Target, a LysM peptidoglycan-binding domain-containing protein from Actinomycetes (possibly a single domain of it): MASKHTTARGETLSGIAQDYYGDASLYPMIALVNKIANPDIIRVGQVLIIPDIGPDAPRHRVISGDTLSKLARRYYGDATLYDVIAIANSIPNPDRIDVGEVLIIPDIT

Starting binder, a 115-residue nanobody (VHH): QLQLVESGGGLVQAGGSMRLSCAASRNVKLMYLGWHRQAPGKQRELVAKIFFGLTDYADSVKGRFTISRDNTKNTVYLQMNSLKVEDTAVYYCAAYDPLTRQTYWGQGTQVTVSS

Predicted complex (target, then binder):
């Protein structure tokens, strides 16, 4: 289940990612889910969805014909969120996923 | 260190089109990339910004300018259509790294729109 985070003065996406995930480099998941096209417009008191990648988040075994875009469409109703899955699974090229690979599907709900 | 090198500027008639390019010297996939411009006697202003598939545009250019990128070439583009004289400025490529809070700037390319 995703967390909701109310931003405080001086917080940054990378700082929030460090706090929730122990890994500041996961900040793009937060940015993408919350549609943050410009980090300068994040305001004190803004509520951000923090994707859940813990044990209860869905896992998906890749089968023939899967793409990250199709998975994002299936799980999120939004194919444009495919990079959320790529980032969570350390996939450097979102166009290349291997049959049999088990992917964490970040829970945004 | 990150170097940003703009190209594609020059002289164009009003109503015309121009494409700017900015090549980065290393991987910029995880950075906010953008274009800013500075007209004579004015402050530098944001034109467009891109992060993955997310884009943001200044109101003055919405519908006319399109930012895009090619991660395989570490390059960001600005397609400028329906150019107006008020678009005349030096255009700067920028990259913002949220991990370090550092912003990197190119040297700029002149765009001149003649009536």
């Amino acid at each position: 289940m995703a967390s909701k985070h109310t931003t405080a003065r001086g917080e940054t996406l990378s700082g929030i990612a460090q706090d929730y995930y122990g890994d500041a480099s996961l900040y793009p998941m937060i940015a993408l889910v919350n549609k943050i096209a410009n980090p300068d417009i994040i305001r004190v008191g803004q509520v951000l969805i923090i994707p859940d990648i813990g044990p209860d988040a869905p896992r998906h075994r890749v089968i023939s014909g899967d793409t990250l875009s199709k998975l994002a469409r299936r799980y999120y109703g939004d194919a444009t969120l495919y990079d959320v899955i790529a980032i969570a699974n350390s996939i450097p090229n979102p166009d290349r996923i291997d049959v049999g690979e088990v992917l964490i599907i970040p829970d945004i709900t | 260190q990150l170097q940003l090198v703009e190209s594609g500027g020059g002289l164009v008639q009003a109503g015309g089109s121009m494409r700017l390019s900015c090549a980065a010297s290393r991987n910029v996939k995880l950075m906010y990339l953008g274009w800013h411009r500075q007209a004579p006697g004015k402050q530098r202003e944001l034109v467009a910004k891109i992060f993955f598939g997310l884009t943001d545009y200044a109101d003055s250019v919405k519908g006319r300018f399109t930012i895009s990128r090619d991660n395989t070439k570490n390059t960001v583009y600005l397609q400028m259509n329906s150019l107006k004289v008020e678009d005349t400025a030096v255009y700067y490529c920028a990259a913002y790294d949220p991990l370090t809070r550092q912003t990197y700037w190119g040297q700029g390319t002149q765009v001149t729109v003649s009536s």

The site centers on target residues Ala24 to Pro39, where a largely nonpolar helical surface bearing Tyr27, Pro28, Ala31 and Leu32 leads into a loop running from Lys35 to Pro39. The nanobody's CDR2 lies across both parts. CDR1 hydrogen-bonds to target Tyr27 and to the backbone of Ile36 and Pro92, while CDR3 reaches target Thr12, Ser14, Ala24, Tyr27 and Pro39. Residues are numbered sequentially along each chain, not by an antibody scheme. All structures and binding effects here are computed rather than measured, and may be mistaken.

Trial 1 tests Y96H in CDR3, where the tyrosine rests against target Pro39. The predicted affinity of the variant, set against the starting design, comes out behind. No reliable pose emerges for it, but a smaller, more polar ring may cover the proline less well. The starting sequence remains the working design, the best so far and the base for each new mutation.

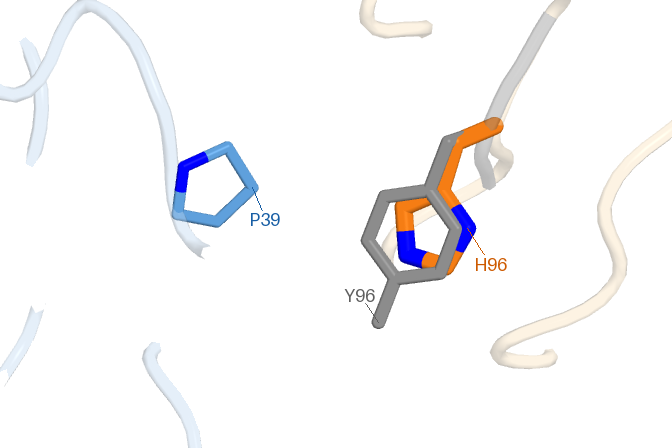
Y96H beside target Pro39, overlaid on the earlier pose, with the old side chain in gray, the new one in orange and the target in blue. These views use one predicted model apiece and draw its polar contacts as dashes; the text goes by what most predictions agree on, which may be fewer bonds.

Trial 2 makes F51Y in CDR2, at a phenylalanine that sits against target Tyr27, Pro28 and Ala31. Modeling suggests that the binder loses a great deal of affinity, and the complex cannot be placed with confidence. The only addition is a hydroxyl, which suggests that this nonpolar patch lacks either the room or a hydrogen-bonding partner for it.

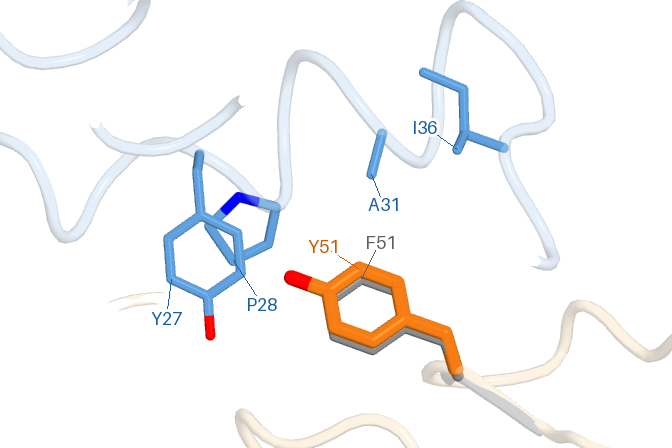
F51Y overlaid on the earlier pose, with target Tyr27, Pro28, Ala31 and Ile36.

Trial 3 returns to the tyrosine over target Pro39 with Y96R. If this mutation is made, the working design is expected to remain the better binder. The arginine's contacts are uncertain. Like histidine, it is probably a poor substitute for a broad six-membered aromatic ring against proline.

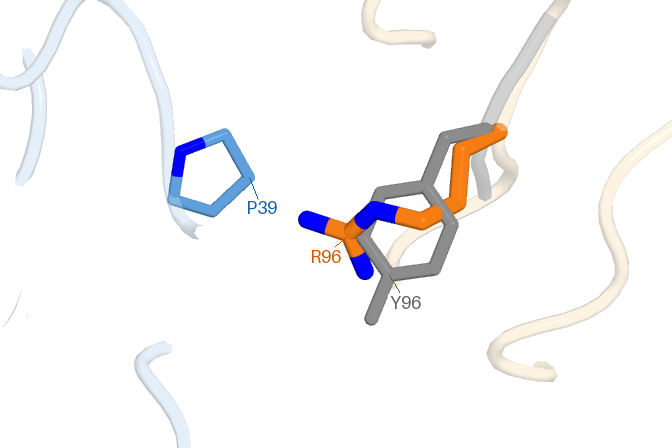
Y96R overlaid on the earlier pose, next to target Pro39.

Trial 4 introduces G53S at a CDR2 glycine that has no consistent contact with the target. The variant is predicted to bind more tightly than the working design. Ser53 forms a hydrogen bond to the backbone of target Thr80, while binder Asp56 loses its bond to target Asn38. The new anchor apparently outweighs that loss, and replacing glycine may also steady the loop. G53S is carried forward.

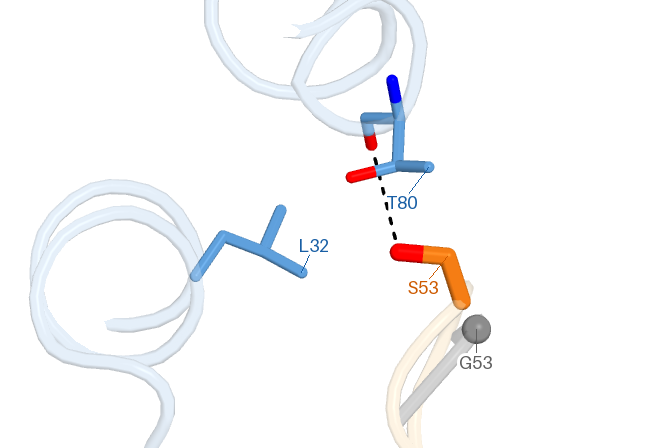
G53S with target Leu32 and Thr80.

Trial 5 makes F52M, replacing a CDR2 ring that contacts target Pro28, Leu32, Asp83 and Ile87. On the computed evidence, this is a large loss for binding. The variant has no dependable pose. Methionine is also hydrophobic, so the likely requirement is a flat, rigid ring that can span these separate helical segments.

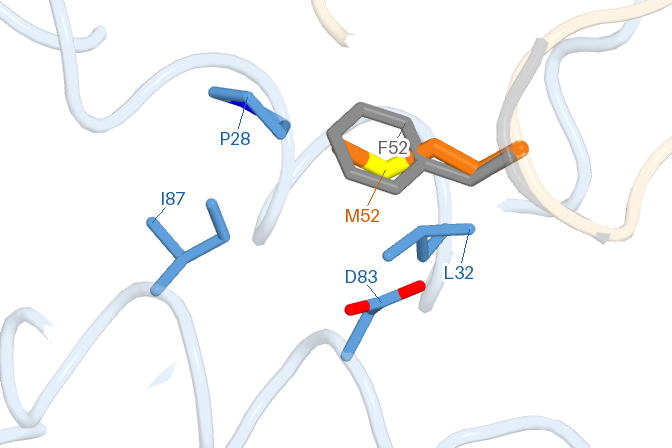
F52M with target Pro28, Leu32, Asp83 and Ile87.

Trial 6 tests L54K in CDR2, where the leucine nestles among target Leu32, Lys35, Ile36 and Ala37. The variant's predicted affinity comes out far behind that of the working design, and its binding geometry is unresolved. Lysine would bring a charge into a mostly nonpolar contact near the target's own Lys35, so both desolvation and repulsion could contribute.

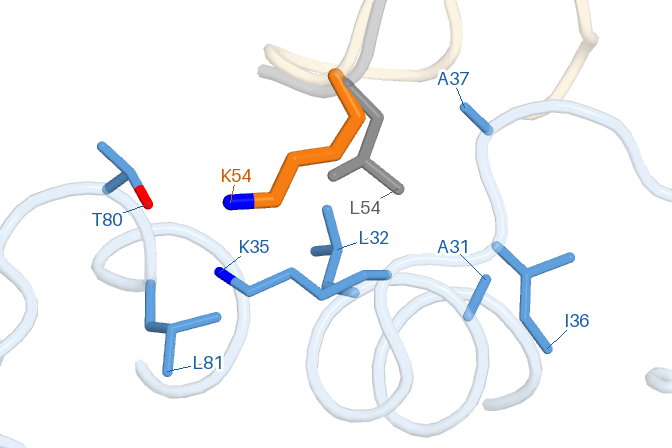
L54K overlaid on the earlier pose, with target residues including Leu32, Lys35, Ile36 and Ala37.

Trial 7 applies F51T to the ring that meets target Tyr27, Pro28 and Ala31. Modeling indicates a steep drop in affinity, with no trustworthy placement of the binder. Threonine is short and partly polar, and probably leaves much of the patch uncovered.

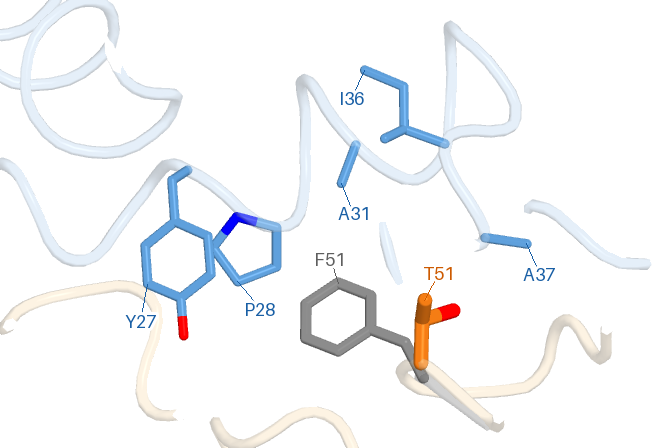
F51T overlaid on the earlier pose, with target Tyr27, Pro28, Ala31, Ile36 and Ala37.

Trial 8 combines F51V with L99A. Binder Phe51 contacts target Tyr27, Pro28 and Ala31, and Leu99 in CDR3 lies against target Ala24 and Tyr27. With both mutations made, the working design is expected to be the better binder by far. No pose is firm enough to show new contacts. Both changes remove nonpolar bulk around target Tyr27, a plausible cause, but their shares cannot be separated.

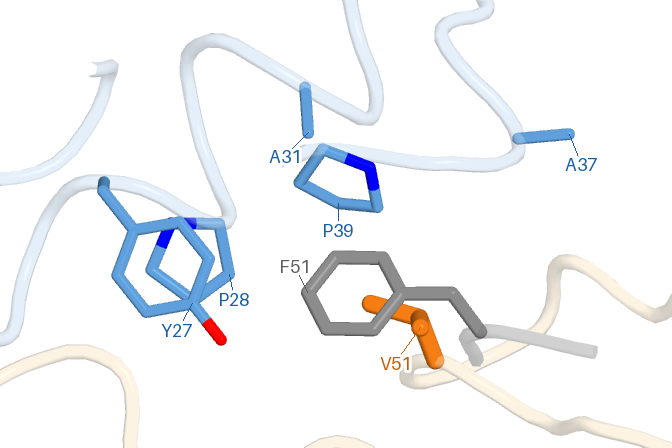
F51V with target Tyr27, Pro28, Ala31, Ala37 and Pro39.

Trial 9 makes L99I alone, exchanging the leucine on target Ala24 and Tyr27 for its isomer. The modeled complex is less tight than that of the working design. Ile99 keeps the Tyr27 contact but meets target Ser25 in place of Ala24. Since size and hydrophobicity hardly change, branching closer to the backbone probably gives a poorer fit.

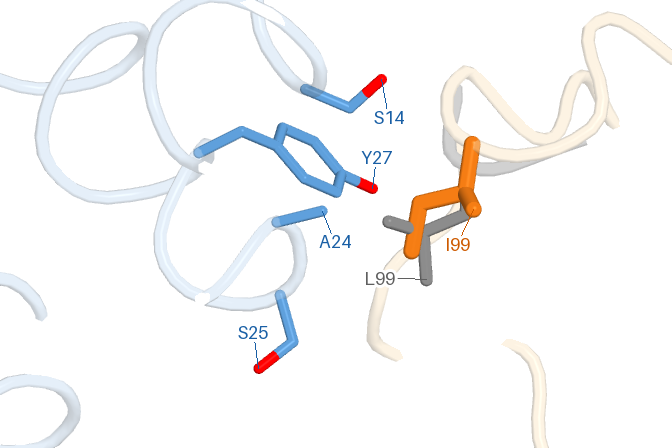
L99I with target Ser14, Ala24, Ser25 and Tyr27.

Trial 10 pairs D56E in CDR2 with R101T in CDR3. In the working design, Asp56 only grazes target Ala37 and Asn38, and Arg101 only brushes target Gly10 and Thr12. Judged by the predictions, the pair is a large gain for binding. Glu56 lies against target Asn38 and hydrogen-bonds to it, while Thr101 stays in marginal contact with Thr12. Glutamate's extra methylene may supply the reach to restore the bond lost in trial 4. Removing a long, charged arginine could also help, and neither mutation is tested alone. Both are carried forward.

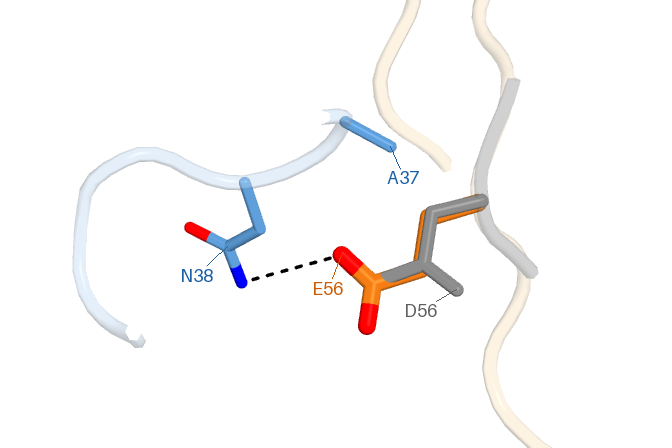
D56E with target Ala37 and Asn38.

Trial 11 tests T101N at the newly placed threonine, which skims target Thr12. The variant's computed affinity comes out about even with that of the working design. Asn101 makes no persistent contact, suggesting that the touch on Thr12 contributes little. Thr101 is kept.

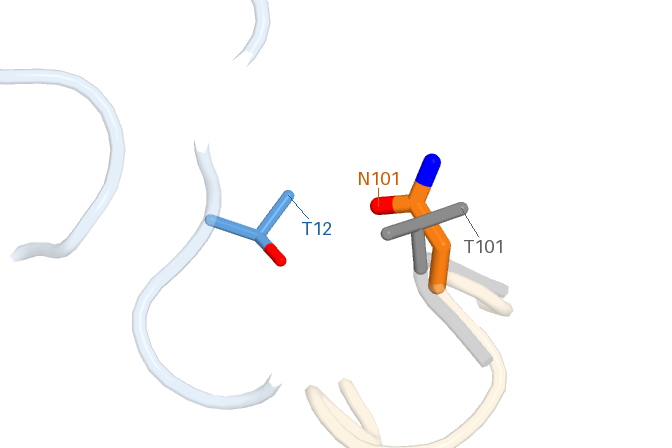
T101N with target Thr12.

Trial 12 makes T55Y at a CDR2 residue in only glancing contact with target Ala37. Modeling suggests that the binder roughly retains its affinity. Tyr55 is just as loosely associated with Ala37, so its added bulk seems to fall outside the interface. The mutation is not adopted.

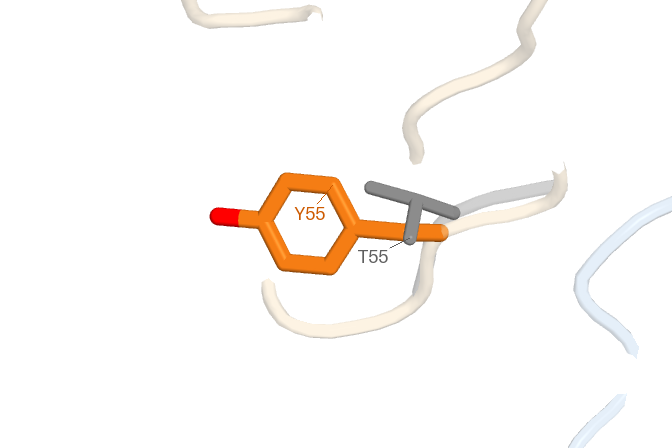
T55Y, with no target residue near enough to be drawn.

Trial 13 tries T55V at the same threonine on the fringe of target Ala37. If this mutation is made, the working design is expected to be about matched as a binder. Valine keeps the faint contact, and because it resembles threonine in shape, the result implies that the hydroxyl matters little. Thr55 stays.

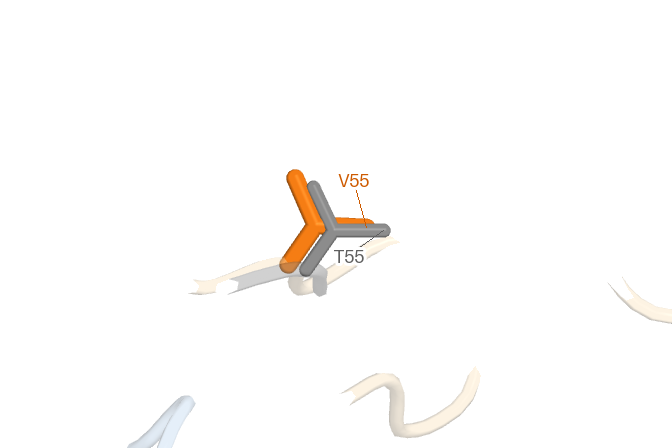
T55V, with no target residue within drawing range.

Trial 14 introduces L99F at the leucine that covers target Ala24 and Tyr27. The variant is predicted to bind far less tightly than the working design. Phe99 touches both residues and adds target Ser25, but hydrogen bonds disappear elsewhere, between binder Lys29 and the target Pro92 backbone and between binder Glu56 and target Asn38. The larger ring may shift the whole nanobody, so that extra local contact comes at the expense of distant interactions.

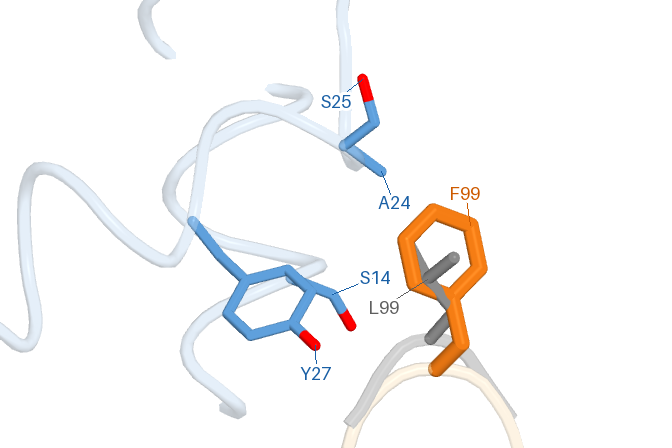
L99F with target Ser14, Ala24, Ser25 and Tyr27.

Trial 15 makes K49W in CDR2. In the starting design this lysine has a hydrogen bond to target Asn38 and a salt bridge to target Asp40, but in the working design it simply leans on Asn38. As modeled, the mutation is a gain for binding. Trp49 covers both Asn38 and Pro39, and binder Tyr32 gains contact with Asn38. The broad indole probably complements this loop better than a lysine that no longer makes its polar bonds. K49W joins the working design.

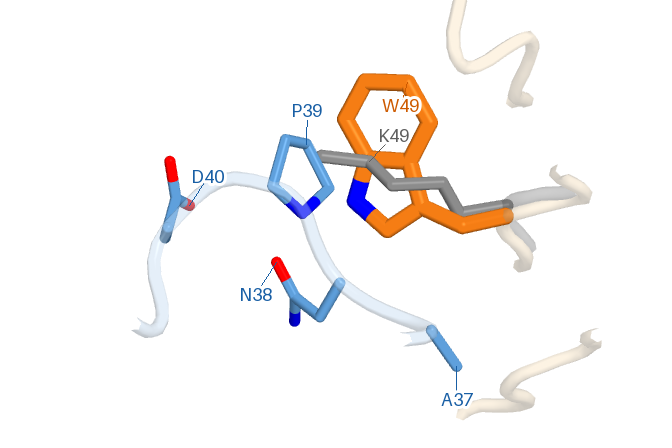
K49W with target Ala37, Asn38, Pro39 and Asp40.

Trial 16 tests Y32Q in CDR1. The tyrosine hydrogen-bonds to the backbone of target Ile36 and lies along Ala37, Asn38 and Pro39. Set against the working design, the variant's predicted affinity falls far behind. Gln32 bonds to the backbone of both Ile36 and Ala37, but its packing shrinks to Pro39, and binder Glu56 loses its bond to target Asn38. An added backbone hydrogen bond apparently cannot replace the ring's coverage of the loop.

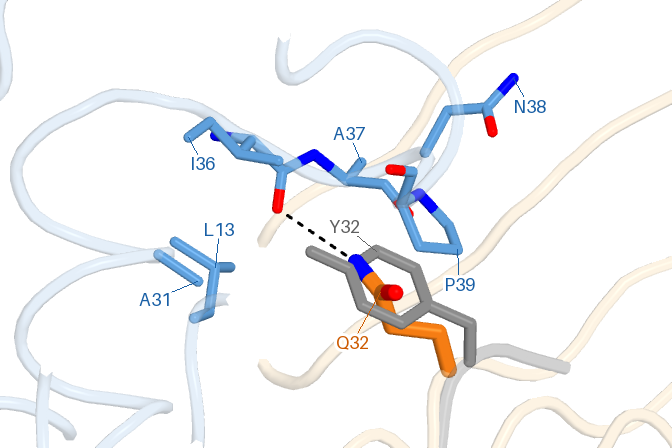
Y32Q with target Leu13, Ala31, Ile36, Ala37, Asn38 and Pro39.

Trial 17 applies P98I in CDR3, where the proline presses against target Tyr27 and its backbone hydrogen-bonds to target Ser14. Modeling points to a large loss of affinity. Ile98 contacts target Leu13 and Tyr27, but the Ser14 bond is gone. Proline restricts the backbone and likely holds CDR3 in the shape that this bond needs.

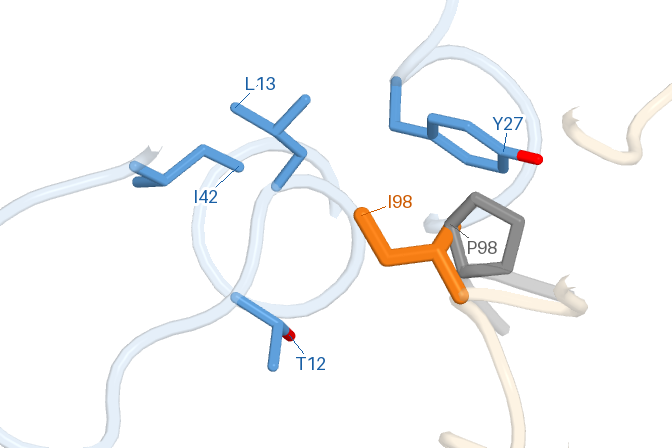
P98I with target Thr12, Leu13, Tyr27 and Ile42.

Trial 18 makes D97E at a CDR3 aspartate that scarcely reaches target Tyr27. The variant is predicted to bind about as tightly as the working design. Glu97 keeps the charge and finds no stable partner on the target, consistent with a side chain that has little direct role in binding. Asp97 is retained.

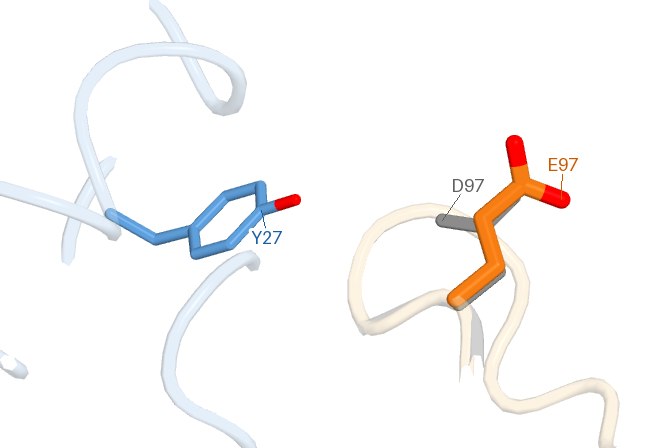
D97E with target Tyr27.

The best design overall is the working design from trial 15, carrying K49W, G53S, D56E and R101T. Its predicted binding ranks far above that of the starting design, and its interface is modeled with confidence.

Its sequence is: QLQLVESGGGLVQAGGSMRLSCAASRNVKLMYLGWHRQAPGKQRELVAWIFFSLTEYADSVKGRFTISRDNTKNTVYLQMNSLKVEDTAVYYCAAYDPLTTQTYWGQGTQVTVSS

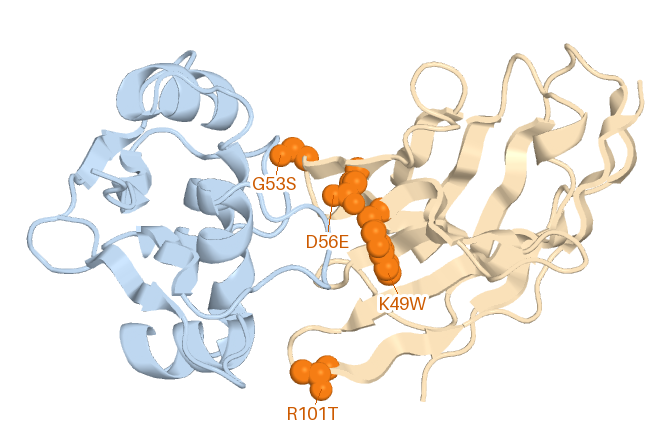
The whole final complex, with the target in pale blue, the binder in pale orange and the side chains that differ from the start as orange spheres.

For this target, the predictions favor closely fitted nonpolar side chains on the helical surface. Binder Phe51 covers target Tyr27, Pro28 and Ala31, Phe52 bridges from Pro28 and Leu32 to Asp83 and Ile87, and Leu54 sits where the helix meets the loop. In CDR3, Leu99 is preferred to both its isomer and a larger ring, and Pro98 combines contact with target Tyr27 and a backbone bond to Ser14.

Along the target loop from Ile36 to Pro39, the predictions favor large aromatics at binder positions 32, 49 and 96. Polar anchors complete the interface: a serine at 53 for the target Thr80 backbone, and a glutamate at 56 that reaches target Asn38, the latter favored as a pair with Thr101. Binder Lys29 and the Leu30 backbone also form hydrogen bonds, though their importance is untested. Positions 55, 97 and 101 are peripheral and accept the alternatives tried singly there.

The changes to avoid, according to the models, are added polarity or charge at binder positions 51 and 54, loss of the six-membered rings at 32, 51, 52 and 96, and reshaping of Pro98 or Leu99. A new local contact is not favored when it comes at the cost of both an established fit and hydrogen bonds elsewhere in the interface.